Shaping a minibinder against a bacterial CoA-binding domain

The starting design is an 86-residue minibinder that lays four strands against its target, a bacterial CoA-binding domain-containing protein. Every structure and every effect on binding described here is computed, not measured.

Target sequence: MTAPRQKIAIVGASSDRSKFGNKAVRAFVAQGWEVFPINPTLDSIEGVPAYRDLASIPGDHLDRVSFYVPPQVGIRILDQIRDKQVDEVWINPGAESPELLKRAEELGIETIQACSILDVGEDPHSL

Starting binder: MLRYRVLEESENNLIVQILMVEGNLYSGIINFDLSSGITKEQALEKAKRFLRENVGLTEENIIYITARESRKYGRPYITVYVRAKV

This is the structural model for those sequences.
Amino acid sequence: MTAPRQKIAIVGASSDRSKFGNKAVRAFVAQGWEVFPINPTLDSIEGVPAYRDLASIPGDHLDRVSFYVPPQVGIRILDQIRDKQVDEVWINPGAESPELLKRAEELGIETIQACSILDVGEDPHSL
Amino acid sequence: MLRYRVLEESENNLIVQILMVEGNLYSGIINFDLSSGITKEQALEKAKRFLRENVGLTEENIIYITARESRKYGRPYITVYVRAKV
Repeated sequence: MTAPRQKIAIVGASSDRSKFGNKAVRAFVAQGWEVFPINPTLDSIEGVPAYRDLASIPGDHLDRVSFYVPPQVGIRILDQIRDKQVDEVWINPGAESPELLKRAEELGIETIQACSILDVGEDPHSL
Repeated sequence: MLRYRVLEESENNLIVQILMVEGNLYSGIINFDLSSGITKEQALEKAKRFLRENVGLTEENIIYITARESRKYGRPYITVYVRAKV
């Protein structure tokens, strides 16, 4: 019996290949994850079907949600996480703020303030 | 600019990557093989010592550090995540 692929939602996914939100999609696909890019307008990113929000993603569970959006946007997304069973919430460099971290604490959401791309063994500067 | 070091098959039993993200902001990952019996507390202590002695990062530079269990390449680790400002 093989284990199912780990699932990640990439909040702030982008079609701009120079942006970390795009690099993250490519990195996690390359590492064998099931990737759910979140983008308000695009239907796909790097050949991967994209979703408008977390609620649109099929199923009740995600192993990781990784944030690449400005803190103001991130705060609103945090409020939506309650409708999923999310194991890890990652706040990538540049997405954090005192306000975002305070909101996560208020909601009982533990955050990991680190680079998701590095964690899966990829180099964001080479992507 | 990416700055990292990979350590393998040493008494340290770890892989280290430190990436400069924005000017003087760094993000790093240090893995400890869980089979060694290491605890999260021990991993944090070893990671802080490694950063100080080999990378030149001290408590004054570290703005976030945490240890978590992780699985990579089918193996369990204690992974220390660090963010630092130089």

Target residues are always identified as such; all others belong to the binder. Gln17, Leu19 and Ile29 gather around target Leu118, Val21 rests on target Pro93, and Ser27 hydrogen-bonds to the backbone of target Cys115. Tyr64 and Tyr81 cover the loop around target Ile112. Arg68, Lys72 and Arg83 form salt bridges with acidic target side chains. Each candidate is made from the best design so far, called the baseline, and compared with it.

Gln17 touches target Leu118, Val21 touches target Pro93, and Ile18 has no lasting contact. Does changing Gln17 to Arg, Ile18 to Ala and Val21 to Ile, all in the first strand, strengthen or weaken the predicted complex? It strengthens it, and this candidate becomes the baseline. Arg17 hydrogen-bonds to the backbone of target Leu118 and Glu122, Ile21 stays on target Pro93, and Ala18 only grazes the target. Arginine's long reach and hydrogen-bond donors plausibly help, though no substitution is tested alone.

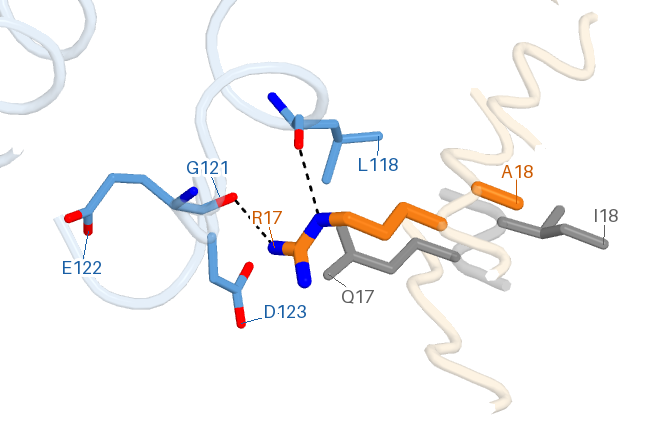
Gln17 to Arg and Ile18 to Ala near target Leu118 and Glu122, with old side chains gray, new ones orange and target residues blue. Only one of the repeated predictions is pictured each time, with dashes for its possible hydrogen bonds; some don't hold up in repeat predictions, and the text doesn't count them.

Tyr64, in the third strand, lies against target Ile112 and Gln113 and hydrogen-bonds to the backbone of target Thr111. Does Tyr64 to Gln improve predicted binding? No, it is a regression. The binder cannot be placed reliably, so its new contacts are unknown. Glutamine probably cannot replace the ring's broad packing surface.

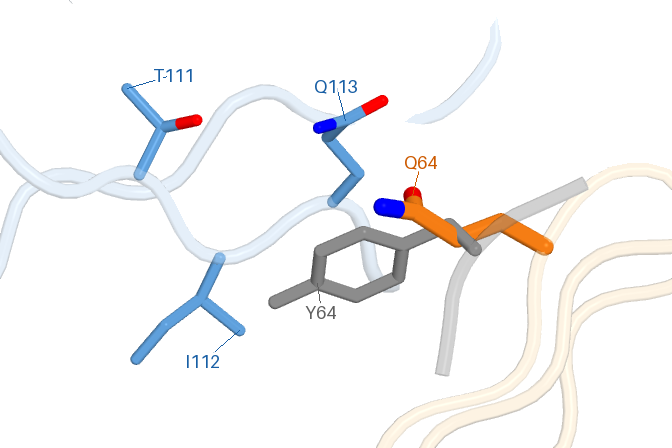
Tyr64 to Gln beside target Thr111, Ile112 and Gln113.

Arg5 sits in a loop without a regular partner, while Arg83 in the fourth strand pairs with target Glu96 and touches target Gln113. Does changing Arg5 to Lys and Arg83 to Leu make this a weaker binder? No, it is predicted to be stronger, and both substitutions are carried forward. Lys5 stays unengaged, Leu83 meets target Pro93, and Ile21 adds target Phe20 and Cys115 to its contacts. Nonpolar packing around the proline may be worth more than the lost salt bridge.

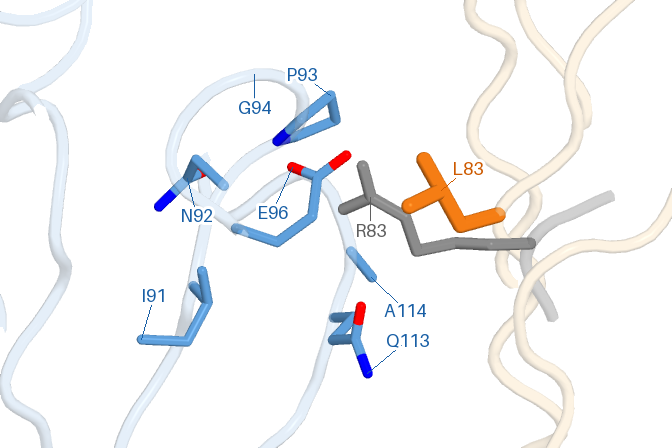
Arg83 to Leu near target Pro93, Glu96 and Gln113.

Met20 makes a backbone hydrogen bond to target His125, Arg68 pairs with target Glu110, and Tyr81 covers target Trp90, Ile112 and Ala114. In the model, does changing Met20 to Leu, Arg68 to Tyr and Tyr81 to Arg tighten or loosen the complex? It loosens it greatly, and no dependable arrangement emerges. Removing a salt bridge while putting a charge on a nonpolar patch is a likely cause, but the effects cannot be separated.

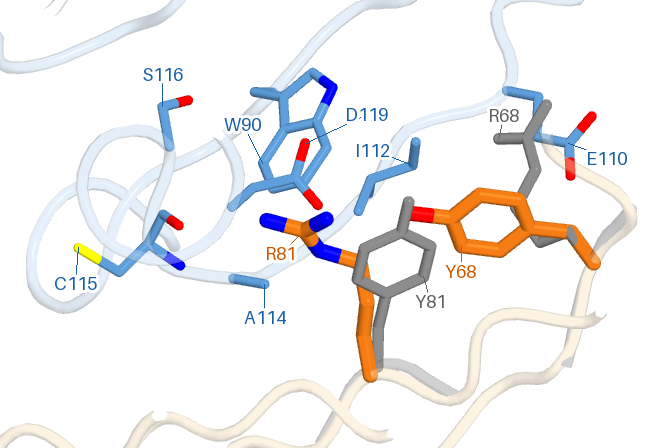
Tyr81 to Arg and Arg68 to Tyr, laid onto the earlier design's pose, near target Trp90, Glu110 and Ile112.

Ser27, in the second strand, hydrogen-bonds to the backbone of target Cys115. Does Ser27 to Ile strengthen or weaken the modelled complex? It weakens it. Ile27 reaches target Pro93 and Leu118, but the binder shifts, and Leu19, Met20 and Ile21 lose contacts. A branched side chain with no hydroxyl seems a poor fit for this close approach to the target's backbone.

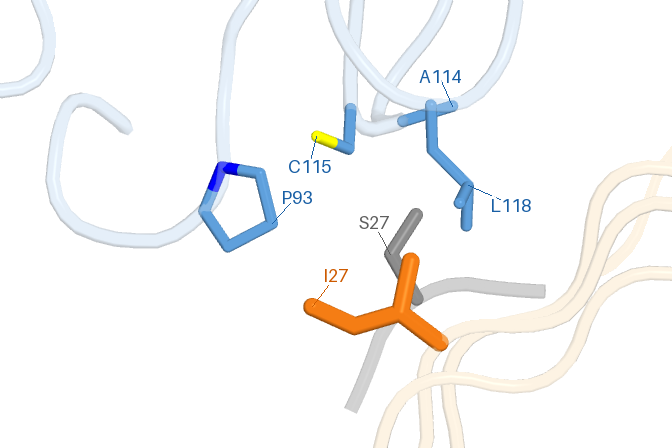
Ser27 to Ile among target Pro93, Cys115 and Leu118.

Tyr73, in a loop, just brushes target Val120. Does Tyr73 to Phe improve binding? No, predicted binding is neither better nor worse, and the baseline stays. Phe73 settles against target Val120 and Gly121, while Met20 loses its bond to target His125. The gain and loss may offset each other.

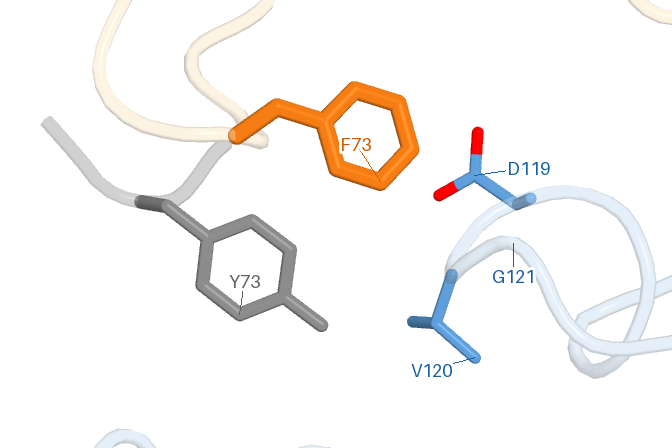
Tyr73 to Phe near target Val120 and Gly121, with the old binder laid onto the new pose.

Ile21 now contacts target Phe20, Pro93, Cys115 and Leu118, and Leu83 shares the proline. Does changing Ile21 to Val and Leu83 to Ser make this a weaker binder? Yes, the prediction is weaker. Val21 holds no lasting contact, and Ser83 only skims target Gln113. Both side chains are smaller, which probably leaves the nonpolar surface around target Pro93 poorly covered.

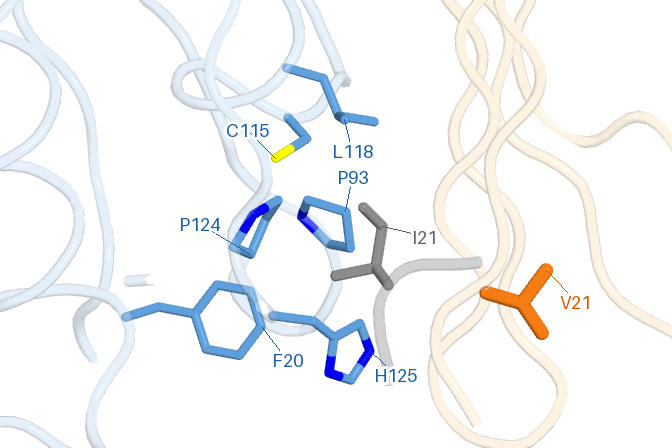
Ile21 to Val near target Phe20, Pro93, Cys115 and Leu118.

Leu19, in the first strand, leans on target Leu118. In the model, does Leu19 to Ala tighten or loosen the complex? It tightens it, and Ala19 joins the baseline. Alanine still touches target Leu118, and Arg17 regains hydrogen bonds to the backbone of target Leu118 and Glu122. The smaller side chain may let the strand seat more closely, allowing its neighbour to do more.

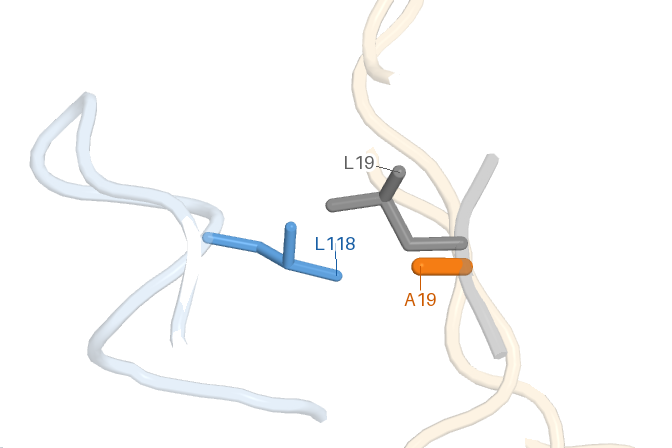
Leu19 to Ala beside target Leu118.

Loop residue Arg3 has no consistent contact, while Leu83 rests on target Pro93 and Gln113. Does changing Arg3 to Pro and Leu83 to Ile strengthen or weaken the predicted complex? It weakens it severely. Ile83 keeps the same partners and the new proline gains none, yet Arg17 loses its hold on the target. Proline's backbone restriction or isoleucine's branching could disturb the fit; the contacts do not say which.

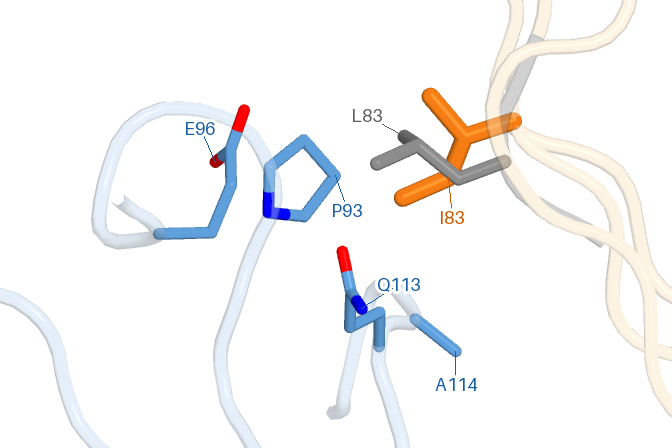
Leu83 to Ile near target Pro93 and Gln113.

Tyr4 in a loop and Ile63 in the third strand lack regular partners, and Met20 bonds through its backbone to target His125. Does changing Tyr4 to Phe, Met20 to Glu and Ile63 to Gln improve computed binding? No, it is a regression. Phe4 reaches target Leu118 and Asp123, Glu20 keeps the backbone bond, and Gln63 grazes target Glu96, but Ile21 and Ile29 lose some packing. Added negative charge may be unwelcome against this acidic surface.

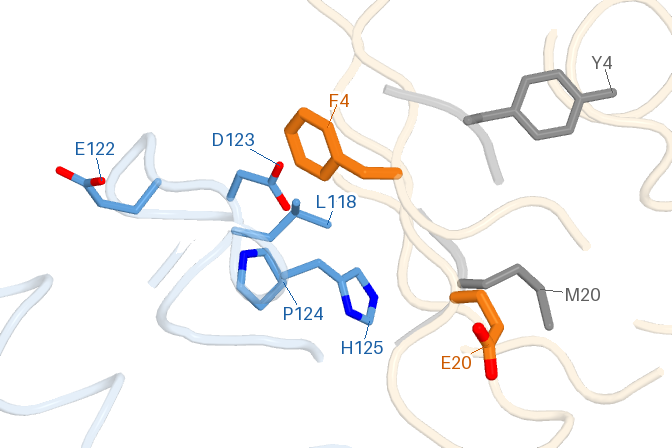
Tyr4 to Phe and Met20 to Glu near target Leu118, Asp123 and His125.

Neither Leu34 in a loop nor Thr66 in the third strand steadily touches the target. Does changing Leu34 to Ala and Thr66 to Lys make this a weaker binder? No, predicted binding is essentially unchanged, and neither is kept. Ala34 remains unengaged, while Lys66 forms a salt bridge with target Glu110. That glutamate already pairs with Arg68, so another partner may add little.

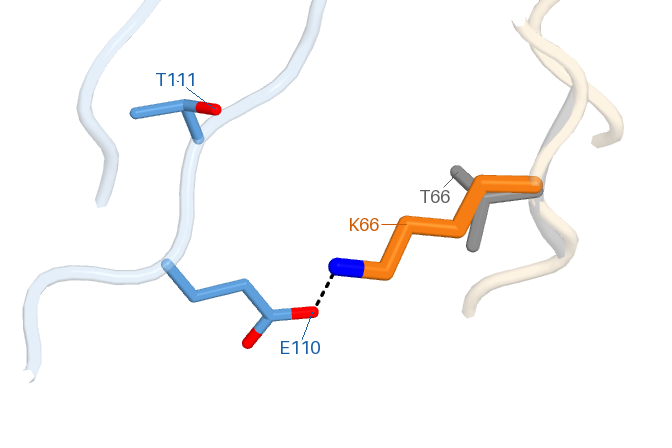
Thr66 to Lys beside target Glu110 and Thr111.

Ile63, Thr66 and Tyr73 all lack lasting contacts in this baseline. In the model, does changing Ile63 to Gln, Thr66 to Lys and Tyr73 to Phe tighten or loosen the complex? Neither, so the baseline stands. Gln63 hydrogen-bonds to target Glu96, Lys66 pairs with target Glu110, and Phe73 finds no partner. These polar contacts may only repay the cost of shedding water.

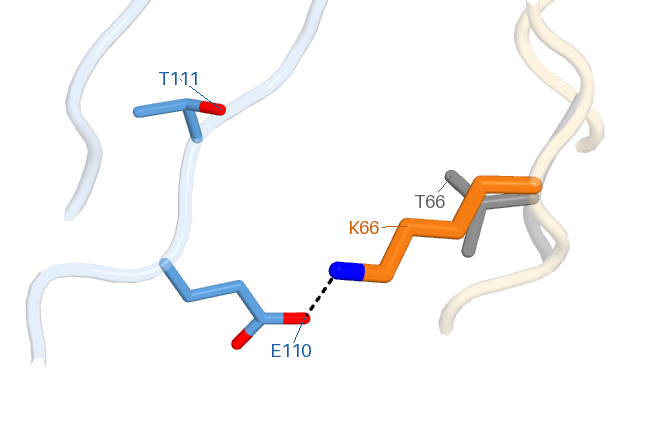
Thr66 to Lys with target Glu110 and Thr111.

Asn12 lies in a loop away from the interface. Does Asn12 to Asp strengthen or weaken the predicted complex? It weakens it. Asp12 makes no contact either, although Ile21, Glu22 and Ile29 each lose some packing. Nothing local explains this, but long-range repulsion from the acidic target surface is possible.

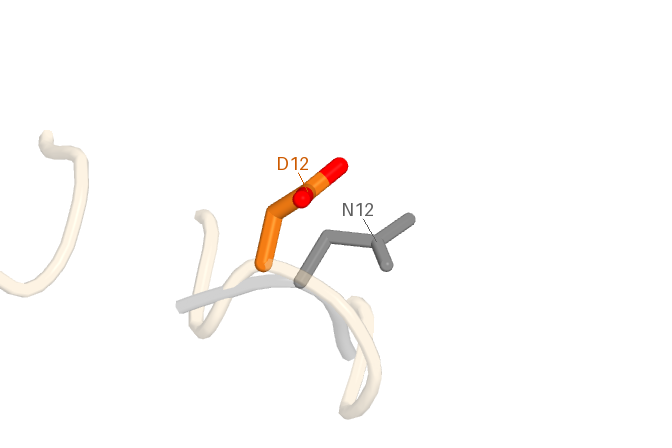
Asn12 to Asp, with no target residue close enough to draw.

Met20 has its backbone bond to target His125, and loop residue Ser35 has no regular contact. Does changing Met20 to Glu and Ser35 to Lys improve predicted binding? No, it is a step back. The backbone bond survives and Lys35 stays free, while Ile21 slips off target Leu118. Both candidates containing Glu20 fare worse, which casts suspicion on it without isolating it.

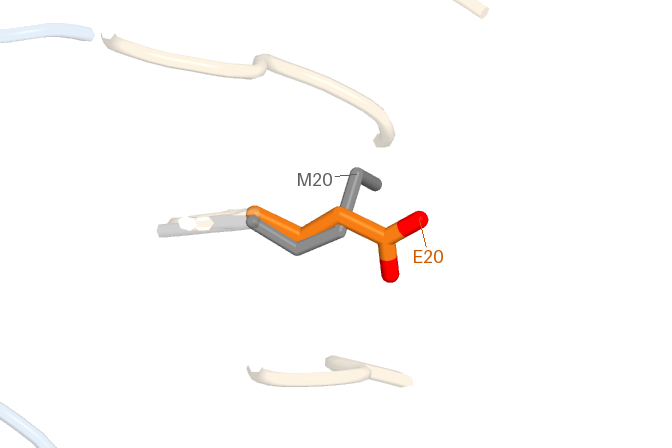
Met20 to Glu, with no target residue near enough to be shown.

With Ala19 now in place, Ser27 both touches target Cys115 and bonds to its backbone. Does Ser27 to Ile make this baseline a weaker binder? Yes, it is predicted to be far weaker. Ile27 meets target Pro93, but the binder shifts again and Arg17 loses its hydrogen bonds. The same direction in two backgrounds suggests that serine helps set the binder's position.

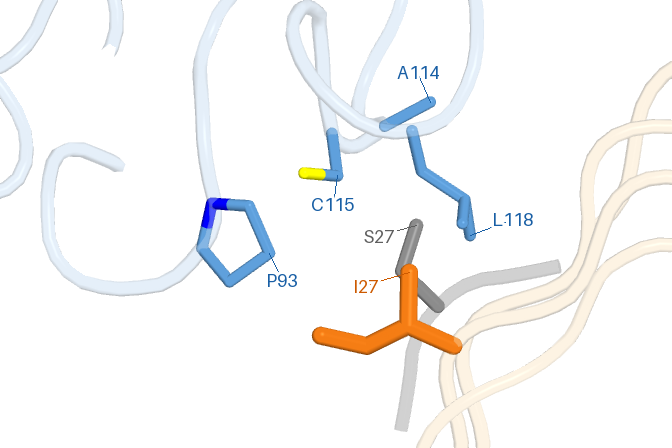
Ser27 to Ile near target Pro93, Ala114 and Cys115.

Lys72, in the third strand, forms a salt bridge with target Asp119. In the model, does Lys72 to Tyr tighten or loosen the complex? It does neither, and Lys72 stays. Tyr72 lies against target Gly121, while Arg17 trades its backbone partner at target Glu122 for target Asp119. The salt bridge appears replaceable, perhaps because new contacts compensate.

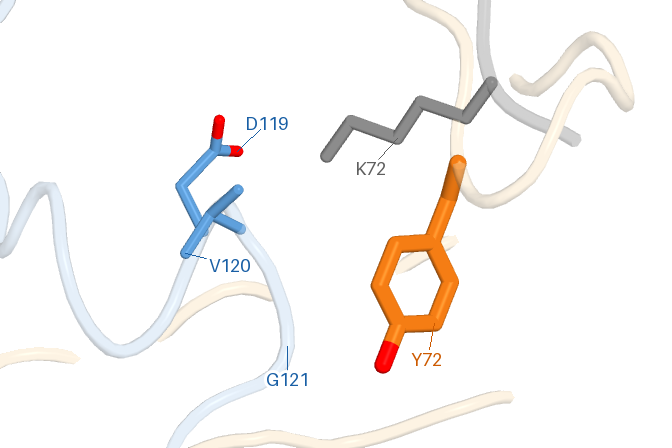
Lys72 to Tyr beside target Asp119, Val120 and Gly121.

Arg3 is unengaged, Leu25 in the second strand touches target Pro93, and Tyr81 in the fourth spans target Trp90, Ile112 and Ala114. Does changing Arg3 to Lys, Leu25 to Gln and Tyr81 to Val strengthen or weaken the computed complex? It weakens it greatly. Lys3 reaches target His125 and Gln25 hydrogen-bonds to target Gly94 and Glu96, but Val81 retains only target Ile112, and Arg17 loses its hydrogen bonds. Reduced nonpolar coverage at positions 81 and 25 is a plausible cause.

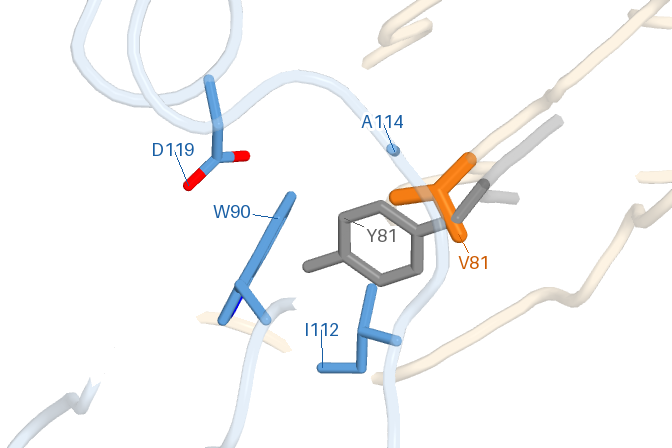
Tyr81 to Val near target Trp90, Ile112 and Ala114.

Ile63 and Thr66 still have no steady partners. Does changing just Ile63 to Gln and Thr66 to Lys improve binding? No, the prediction is about the same, and the baseline is retained. Gln63 bonds to target Glu96, and Lys66 engages target Glu110 and the backbone of target Thr111. Extra polar contacts along this strand again seem to bring little net benefit.

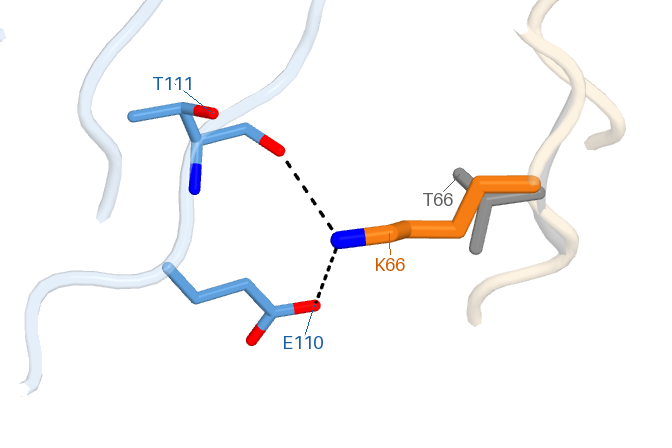
Thr66 to Lys next to target Glu110 and Thr111.

Arg17 bonds to the backbone of target Leu118 and Glu122, and Glu22, on the same strand, touches target Phe20. Does changing Arg17 to His and Glu22 to Arg make this a weaker binder? Yes, weaker in the prediction. Arg22 keeps target Phe20 and adds a bond to the backbone of target Pro93, but His17 scarcely reaches target Leu118 and Gly121, and Ile21 loses packing. Histidine is probably too short to stand in for arginine, though Arg22 may also contribute.

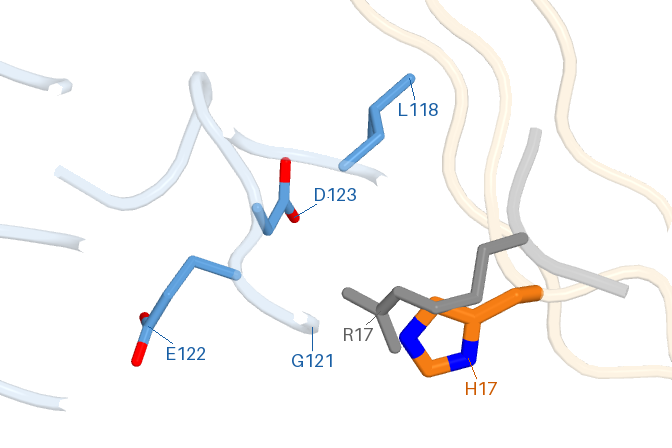
Arg17 to His near target Leu118, Gly121 and Glu122.

The best design overall carries Arg5 to Lys, Gln17 to Arg, Ile18 to Ala, Leu19 to Ala, Val21 to Ile and Arg83 to Leu. It is predicted to bind far better than the start, and its interface is modelled with confidence.

Final binder: MLRYKVLEESENNLIVRAAMIEGNLYSGIINFDLSSGITKEQALEKAKRFLRENVGLTEENIIYITARESRKYGRPYITVYVLAKV

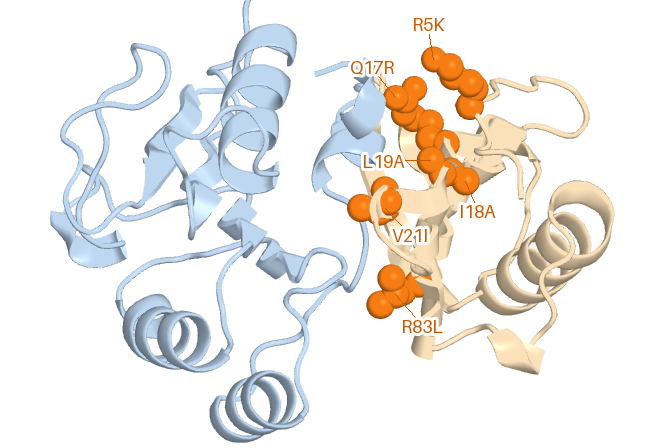
The whole final complex, with the target pale blue, the binder pale orange and side chains that differ from the start as orange spheres.

The predictions favor a binder that covers this target's nonpolar patches and hydrogen-bonds to its backbone. Around target Pro93, that means aliphatic side chains such as Ile21, Leu25 and Leu83. Over target Trp90 and Ile112, it means broad aromatic rings at positions 81 and 64, with Ile29 and Arg68 alongside. Beside target Leu118, a small Ala19 is preferred to leucine, the one gain traced to a single substitution. A long Arg17 reaches the backbone of target Leu118 and Glu122, and a small, polar Ser27 meets that of target Cys115.

The predictions disfavor isoleucine at position 27, glutamine at 64 and aspartate at 12. Less directly, because the substitutions come in groups, they argue against shrinking positions 21 and 83, replacing Arg17 or Tyr81, placing glutamate at 20, and combining proline at 3 with isoleucine at 83. Extra polar contacts from positions 63 and 66 leave predicted binding about level, so a new contact alone is no evidence of a better design.